The target is ribosomal silencing factor RsfS from Actinomycetes.

Target sequence: MVASPESVQMAEIAVHAARDKLADDVVAIDVSEQLVITDVFVIASADNERQVSAILDEVEDKLREAGYKPVRREGTREGRWALVDYVELVVHIQHAEEREFYALERLWKDCPIIDIPEDAAS

Starting binder sequence: SMTKKERIEFLKRELRALFRILIRSGKYIRDVIESGEGSDEEIRKLLEANKRSLDKLAELMNELIEEIER

Co-folded model of the target and the binder:
Amino acid sequence: MVASPESVQMAEIAVHAARDKLADDVVAIDVSEQLVITDVFVIASADNERQVSAILDEVEDKLREAGYKPVRREGTREGRWALVDYVELVVHIQHAEEREFYALERLWKDCPIIDIPEDAAS
Amino acid sequence: SMTKKERIEFLKRELRALFRILIRSGKYIRDVIESGEGSDEEIRKLLEANKRSLDKLAELMNELIEEIER
Repeated sequence: MVASPESVQMAEIAVHAARDKLADDVVAIDVSEQLVITDVFVIASADNERQVSAILDEVEDKLREAGYKPVRREGTREGRWALVDYVELVVHIQHAEEREFYALERLWKDCPIIDIPEDAAS
Repeated sequence: SMTKKERIEFLKRELRALFRILIRSGKYIRDVIESGEGSDEEIRKLLEANKRSLDKLAELMNELIEEIER
């Protein structure tokens, strides 16, 4: 199994949106061999709760512009963690300290990384 | 750095999020089976993927248990 072209396009939108808000360590993981109907995890980290919120808002805005609505959103009161679920794509935004404690991509190390090139602005 | 309480709460959140994804996976597999539209090979592949995802849940659960016991 590989992530569908549509799922990859959604992931590209999410990754670029997160990068536009200066998210750290943005990775897209093809989880289609490991999960049923979910194709891609995008994981991003941020240094503070305001940046977590800014990344989340931009990801949702850009995916909404492309015609995608989430089925579920999660967050904490402190704003240091957020998850947006689009079924085929799940976007995970966490504080850098949590990423250091447990890099979520380690759980999915057996899955391929989807290469999403940066614009020249990197 | 994160306290023990913060690490436990983080692991609980991640576990809950993954569990909800897996609940959705189980419902989808049931729907495919009940519809009669899936071939035996397709259903077998779905069940194998579901088993692998349960292994991920178990791995994350073990991380939580270790953190509690630490």

Nothing here comes from an assay: all structures and effects on binding are a model's predictions.

## Variant 1

Problem: Binder Met2 lies against target Glu97, Glu98 and Phe101, and binder Ile29 against target Val36. How does M2S/I29M compare with the starting baseline?

Solution: Predicted binding is greatly reduced. Met29 still meets target Val36, but Ser2 makes no lasting contact and the binder shifts, suggesting a lost anchor.

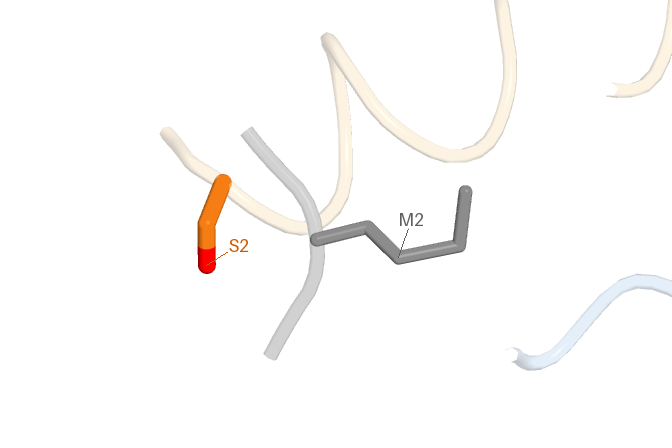
M2S, with the old binder overlaid on the new pose: old side chain gray, new orange, and no target residues (otherwise blue) near enough to draw. Dashes in these pictures mark polar contacts in a single prediction; the description keeps to bonds found in a majority of the models.

## Variant 2

Problem: Binder Ser1 grazes target Glu97, binder Arg20 meets target Arg72 and Glu74, and binder Leu60 touches target Tyr102. What does S1Q/R20P/L60K do?

Solution: The variant is predicted to bind far worse and cannot be placed reliably. Proline may disrupt the first helix, and lysine may suit an aromatic contact poorly.

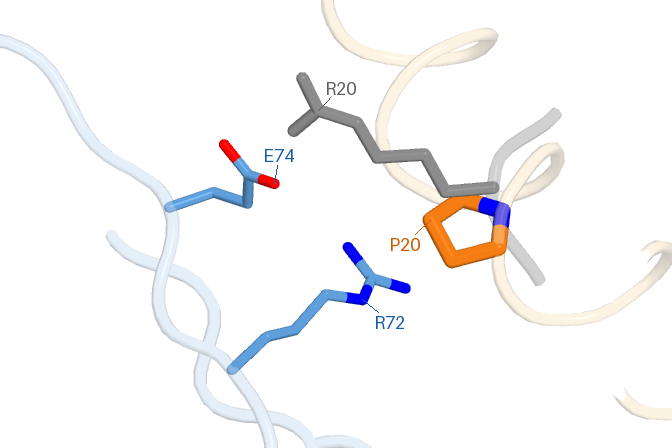
R20P beside target Arg72 and Glu74.

## Variant 3

Problem: Binder Met2 contacts the target's Phe101 patch, while binder Arg24 hydrogen-bonds to target Thr38 and pairs with Asp85. What follows from M2I/R24K?

Solution: Predicted binding is sharply reduced, with no dependable pose. Lysine may not reproduce arginine's polar network, though branched isoleucine could also be responsible.

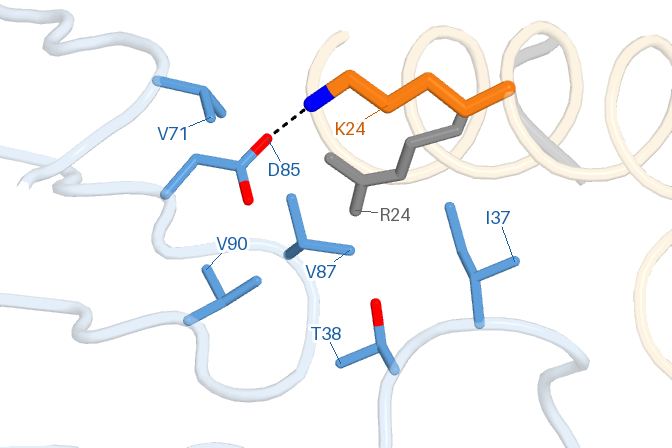
R24K near target Thr38, Asp85 and Val87.

## Variant 4

Problem: On the binder's first helix, Ala17 scarcely reaches target Arg72 and Leu83; on its second, Glu63 rests on target Tyr102. How does A17L/E63D fare?

Solution: Predicted binding is improved, making this the baseline. Leu17 packs against target Leu83 and Val90, and Asp63 hydrogen-bonds to target Tyr102. Filling hydrophobic space, adding the bond, or both could explain the gain.

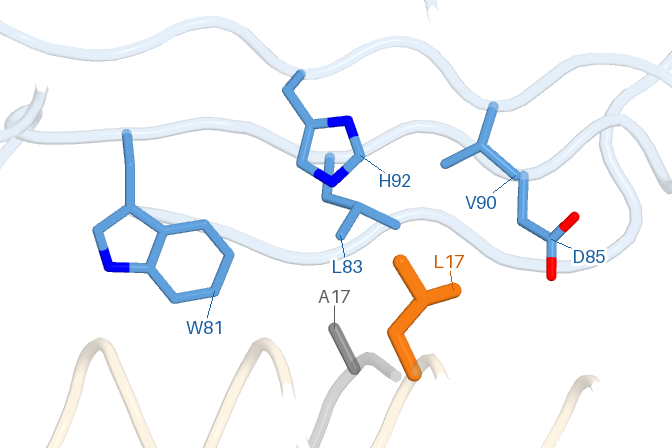
A17L among target Trp81, Leu83 and Val90.

## Variant 5

Problem: Binder Ser25 hydrogen-bonds to the backbone of target Val36. Does S25I matter?

Solution: Predicted binding is essentially unchanged, so serine stays. Ile25 lies against target Leu35 and Val36, perhaps offsetting the lost bond with nonpolar contact.

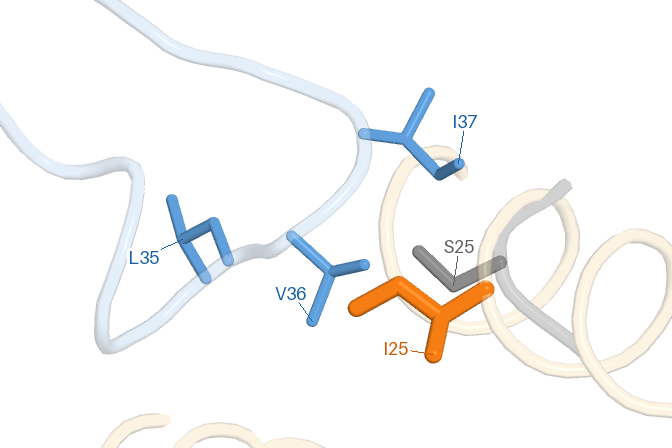
S25I beside target Leu35, Val36 and Ile37.

## Variant 6

Problem: Binder Met2 covers target Glu97, Glu98 and Phe101. On the binder's second helix, Ala49 skims the target loop around Gln34, and Arg52 bonds to that loop's backbone at Glu33. What does M2L/A49K/R52N do?

Solution: It is predicted to bind better and becomes the baseline. Leu2 preserves methionine's contacts, and Asn52 touches target Gln34. Lys49 stretches along target Glu33 to Val36 and hydrogen-bonds to the Ser32 backbone, a plausible source of the gain, though not tested alone.

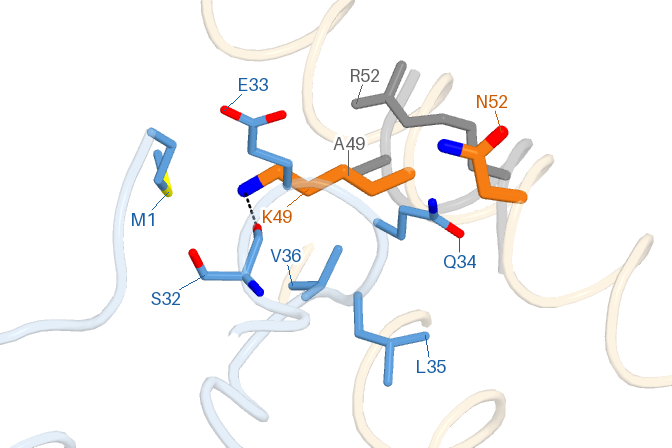
A49K/R52N along target Ser32 to Val36.

## Variant 7

Problem: Binder Glu9 brushes target Trp81, and binder Lys49 lines the target's Ser32 loop. What happens with E9I/K49F?

Solution: Predicted binding is much reduced. Ile9 has no stable partner. Phe49 touches target Met1, Glu33 and Val36 but cannot donate lysine's hydrogen bond, which may contribute.

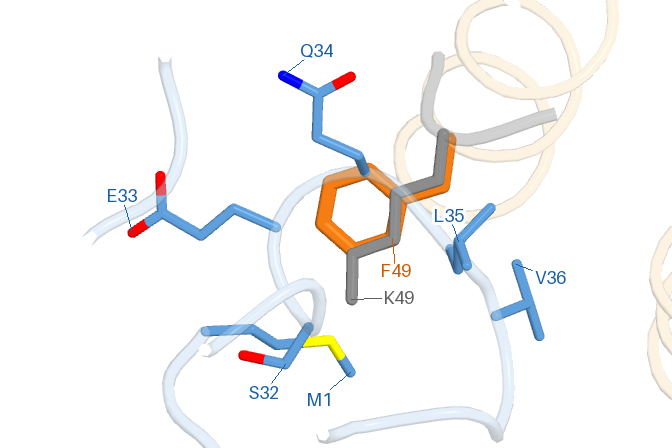
K49F with target Met1 and Ser32 to Val36.

## Variant 8

Problem: Binder Arg20 now forms a salt bridge with target Asp85, and binder Ser25 bonds to the target's Val36 backbone. How does R20A/S25W compare?

Solution: Far worse binding is predicted. Ala20 hardly reaches target Arg72, and Trp25 contacts target Val36 without the hydrogen bond. Losing these polar links probably outweighs any relief of repulsion between the arginines.

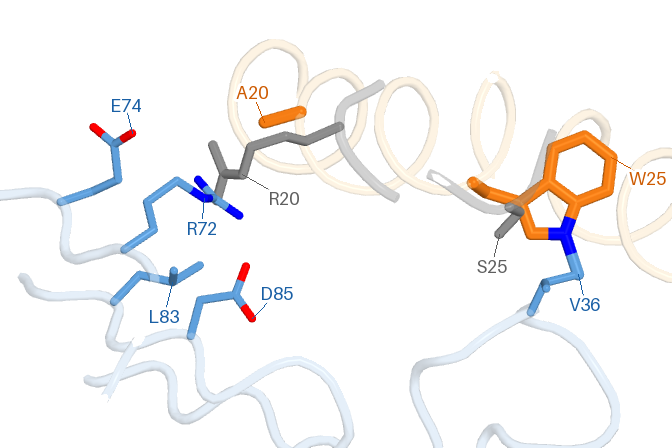
R20A/S25W with target Val36, Arg72 and Asp85.

## Variant 9

Problem: Binder Arg13 leans on target Trp81 and makes a salt bridge with Glu98. What is the effect of R13A?

Solution: Predicted binding is improved, and the substitution joins the baseline. Ala13 still touches target Trp81, while binder Phe10 gains target Trp81 and Gln94 but leaves Leu104. The smaller side chain may let the neighboring ring settle, more than repaying the lost bridge.

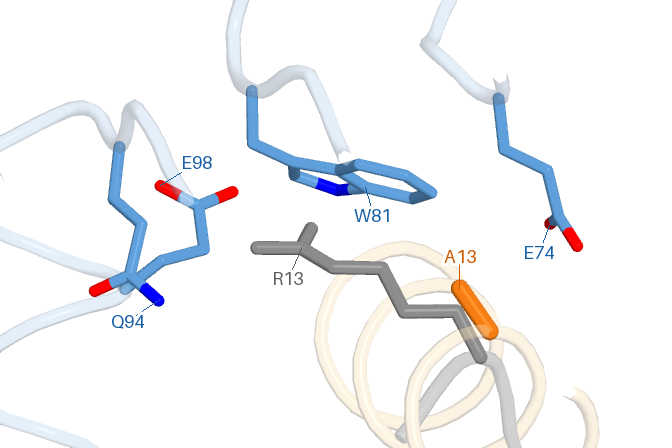
R13A near target Trp81, Gln94 and Glu98.

## Variant 10

Problem: Binder Tyr28 covers target Val36 and Ile37, binder Leu46 also meets Val36, and binder Asn52 grazes target Glu33 and Gln34. What does Y28W/L46F/N52L bring?

Solution: Predicted binding is strongly reduced. Trp28 retains only target Ile37, while Phe46 and Leu52 keep their predecessors' partners. Larger rings may fit this loop poorly, but the contacts give no clear explanation.

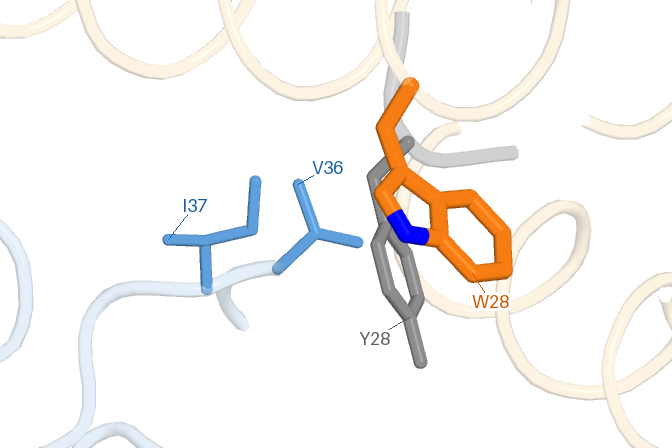
Y28W beside target Val36 and Ile37.

## Variant 11

Problem: Binder Glu6 lightly touches target Arg80. What comes of removing its charge with E6Q?

Solution: The baseline stays, as predicted binding is about unchanged. Gln6 only skims target Arg80 and Glu98, suggesting a peripheral position.

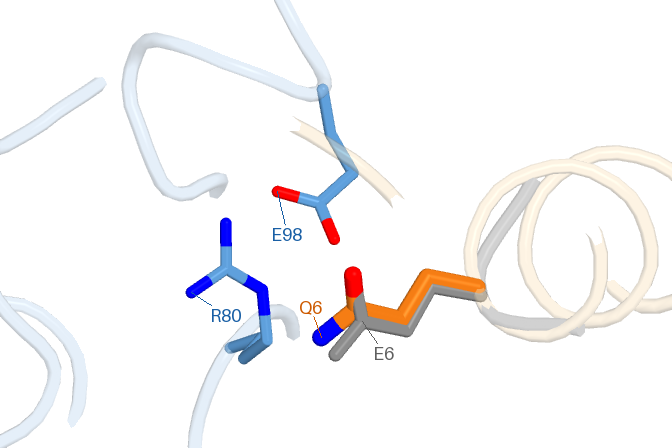
E6Q near target Arg80 and Glu98.

## Variant 12

Problem: Binder Leu18 sits against target Trp108, and binder Arg20 pairs with target Asp85. How does L18F/R20Y fare?

Solution: This variant is predicted to bind much worse. Phe18 keeps target Trp108, and Tyr20 rests on target Arg72 without a salt bridge. The missing charge is a likely cause, although added bulk may matter too.

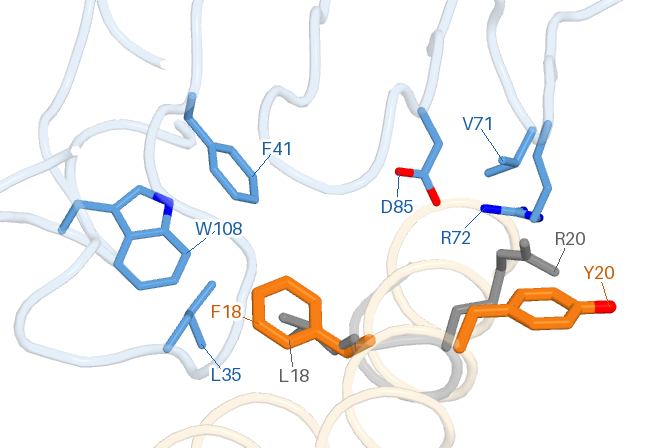
L18F/R20Y with target Arg72, Asp85 and Trp108.

## Variant 13

Problem: Binder Leu17 contacts target Leu83 and Val90; binder Lys49 holds the target's Ser32 loop, which binder Asn52 brushes. What does L17Q/K49W/N52H do?

Solution: Predicted binding is greatly reduced. Gln17 keeps leucine's partners and hydrogen-bonds to target Arg72 and Asp85, but Asp85 loses its bridge to binder Arg20. Trp49 meets target Met1 and the Glu33 backbone, and His52 touches target Gln34. The new bonds may not repay a polar group in a hydrophobic site and poorer loop packing.

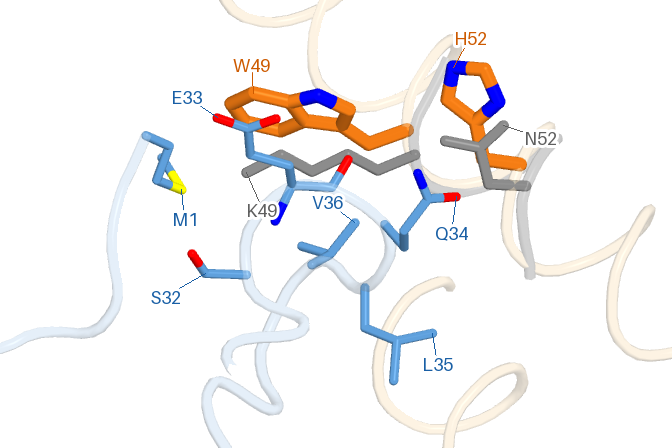
K49W/N52H with target Met1 and Ser32 to Val36.

## Variant 14

Problem: Binder Glu9 skirts target Thr76 and Trp81, while binder Arg24 links target Thr38, Asp85 and the Val87 backbone. What follows from E9V/R24N?

Solution: Much worse binding is predicted. Val9 remains marginal, and Asn24 merely touches target Ile37. Short, neutral asparagine probably cannot replace arginine's reach and charge.

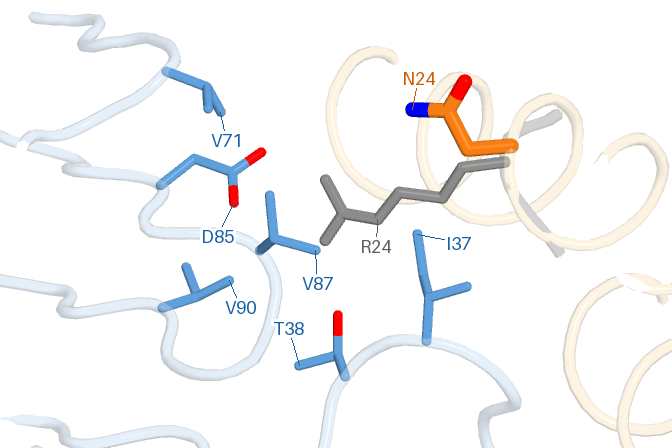
R24N among target Ile37, Thr38, Asp85 and Val87.

## Variant 15

Problem: Binder Leu46 and Lys49 contact the target loop carrying Val36, and binder Glu67 touches target Phe101. How does L46V/K49R/E67R compare?

Solution: Predicted binding is heavily reduced. Val46 loses steady contact. Arg49 bonds to the target backbone at Ser32 and Leu35 but packs against Met1 instead of the loop. Arg67 bonds to the target's Tyr102 backbone, near positive Arg106. Lost packing and repulsion may outweigh the added bonds.

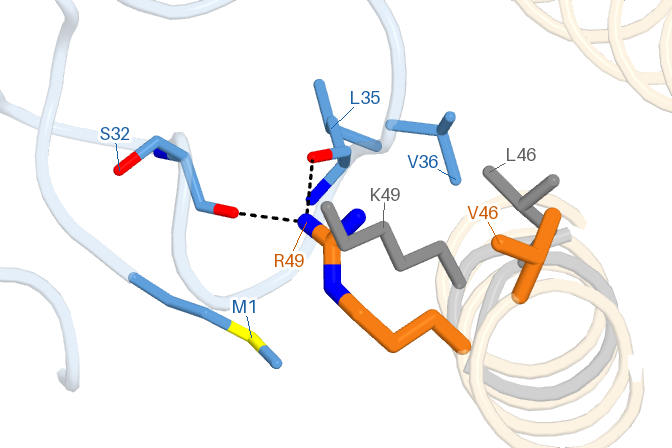
L46V/K49R near target Ser32, Leu35 and Val36, with the old binder overlaid on the new pose.

## Variant 16

Problem: Binder Leu17 meets target Leu83 and Val90, and binder Lys49 follows the target's Ser32 loop. What happens with L17A/K49A?

Solution: It is predicted to bind worse. Ala17 touches target Trp81 and bonds through its backbone to target Arg72, while Ala49 scarcely reaches the loop. At least one of the longer side chains evidently helps, probably through packing.

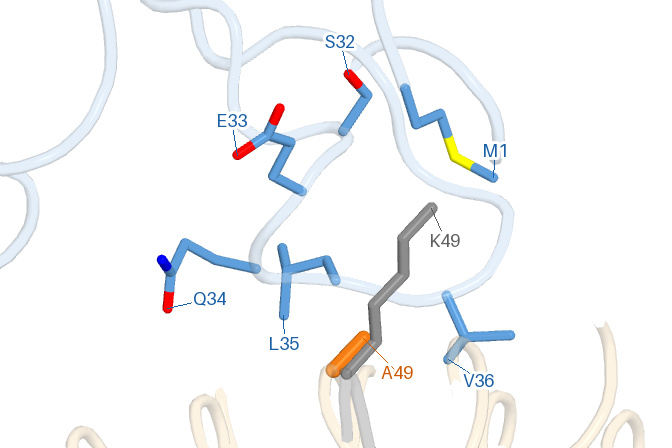
K49A along target Ser32 to Val36.

## Variant 17

Problem: Binder Ser53 sits just within reach of target Gln34 and Leu35. Does S53A make a difference?

Solution: Predicted binding is effectively unchanged, and the baseline is kept. Ala53 makes the same faint contacts, so the hydroxyl seems dispensable.

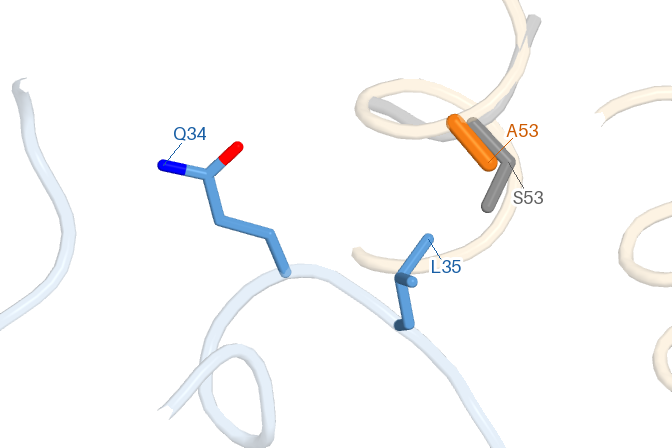
S53A beside target Gln34 and Leu35.

## Variant 18

Problem: Binder Leu2 and Glu67 both touch target Phe101, and binder Leu17 rests on target Leu83 and Val90. What does L2F/L17M/E67D do?

Solution: Predicted binding is sharply reduced. Phe2 stays on the same patch, Met17 adds target Phe41, and Asp67 disengages. Binder Arg7 and Phe10 lose target Phe101, possibly because the new ring displaces them.

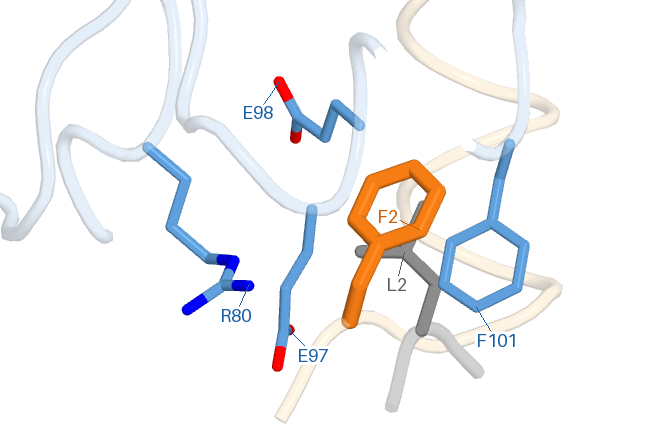
L2F near target Glu97, Glu98 and Phe101.

## What the predictions favor

The best design is variant 9, which carries M2L/R13A/A17L/A49K/R52N/E63D and is predicted to bind far better than the start, with a confidently modelled interface.

Its sequence: SLTKKERIEFLKAELRLLFRILIRSGKYIRDVIESGEGSDEEIRKLLEKNKNSLDKLAELMNDLIEEIER

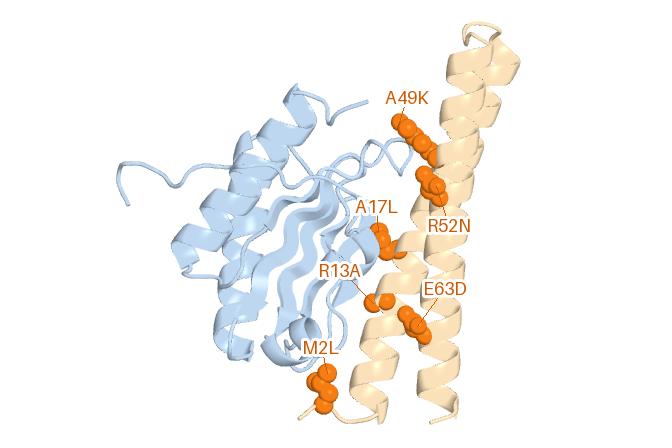
The whole final complex, target pale blue and binder pale orange, with side chains that differ from the start as orange spheres.

On the binder's first helix, the predictions favor nonpolar packing beside a charged network. Leu17 covers target Leu83 and Val90, and Ile21 meets target Leu35 and Phe41. A small residue at binder position 13, the only gain traced to a single substitution, appears to help Phe10 settle among target Trp81, Phe101 and Tyr102. Binder Arg20 and Arg24 both pair with target Asp85; every variant replacing either is predicted to bind far worse, though each also carries other substitutions.

The target loop from Ser32 to Ile37 seems best served by binder Lys49, which combines a flexible packing chain with a hydrogen-bond donor, supported by Tyr28 and Leu46. Elsewhere, binder Leu2 suits the target's Phe101 patch, and binder Asp63 offers target Tyr102 a hydrogen bond. Binder positions 6, 25 and 53 tolerate glutamine, isoleucine and alanine, respectively.

The predictions argue against proline within the first helix, replacing the arginines that meet target Asp85, adding bulky aromatics along the target loop, and trading nonpolar packing for extra hydrogen bonds.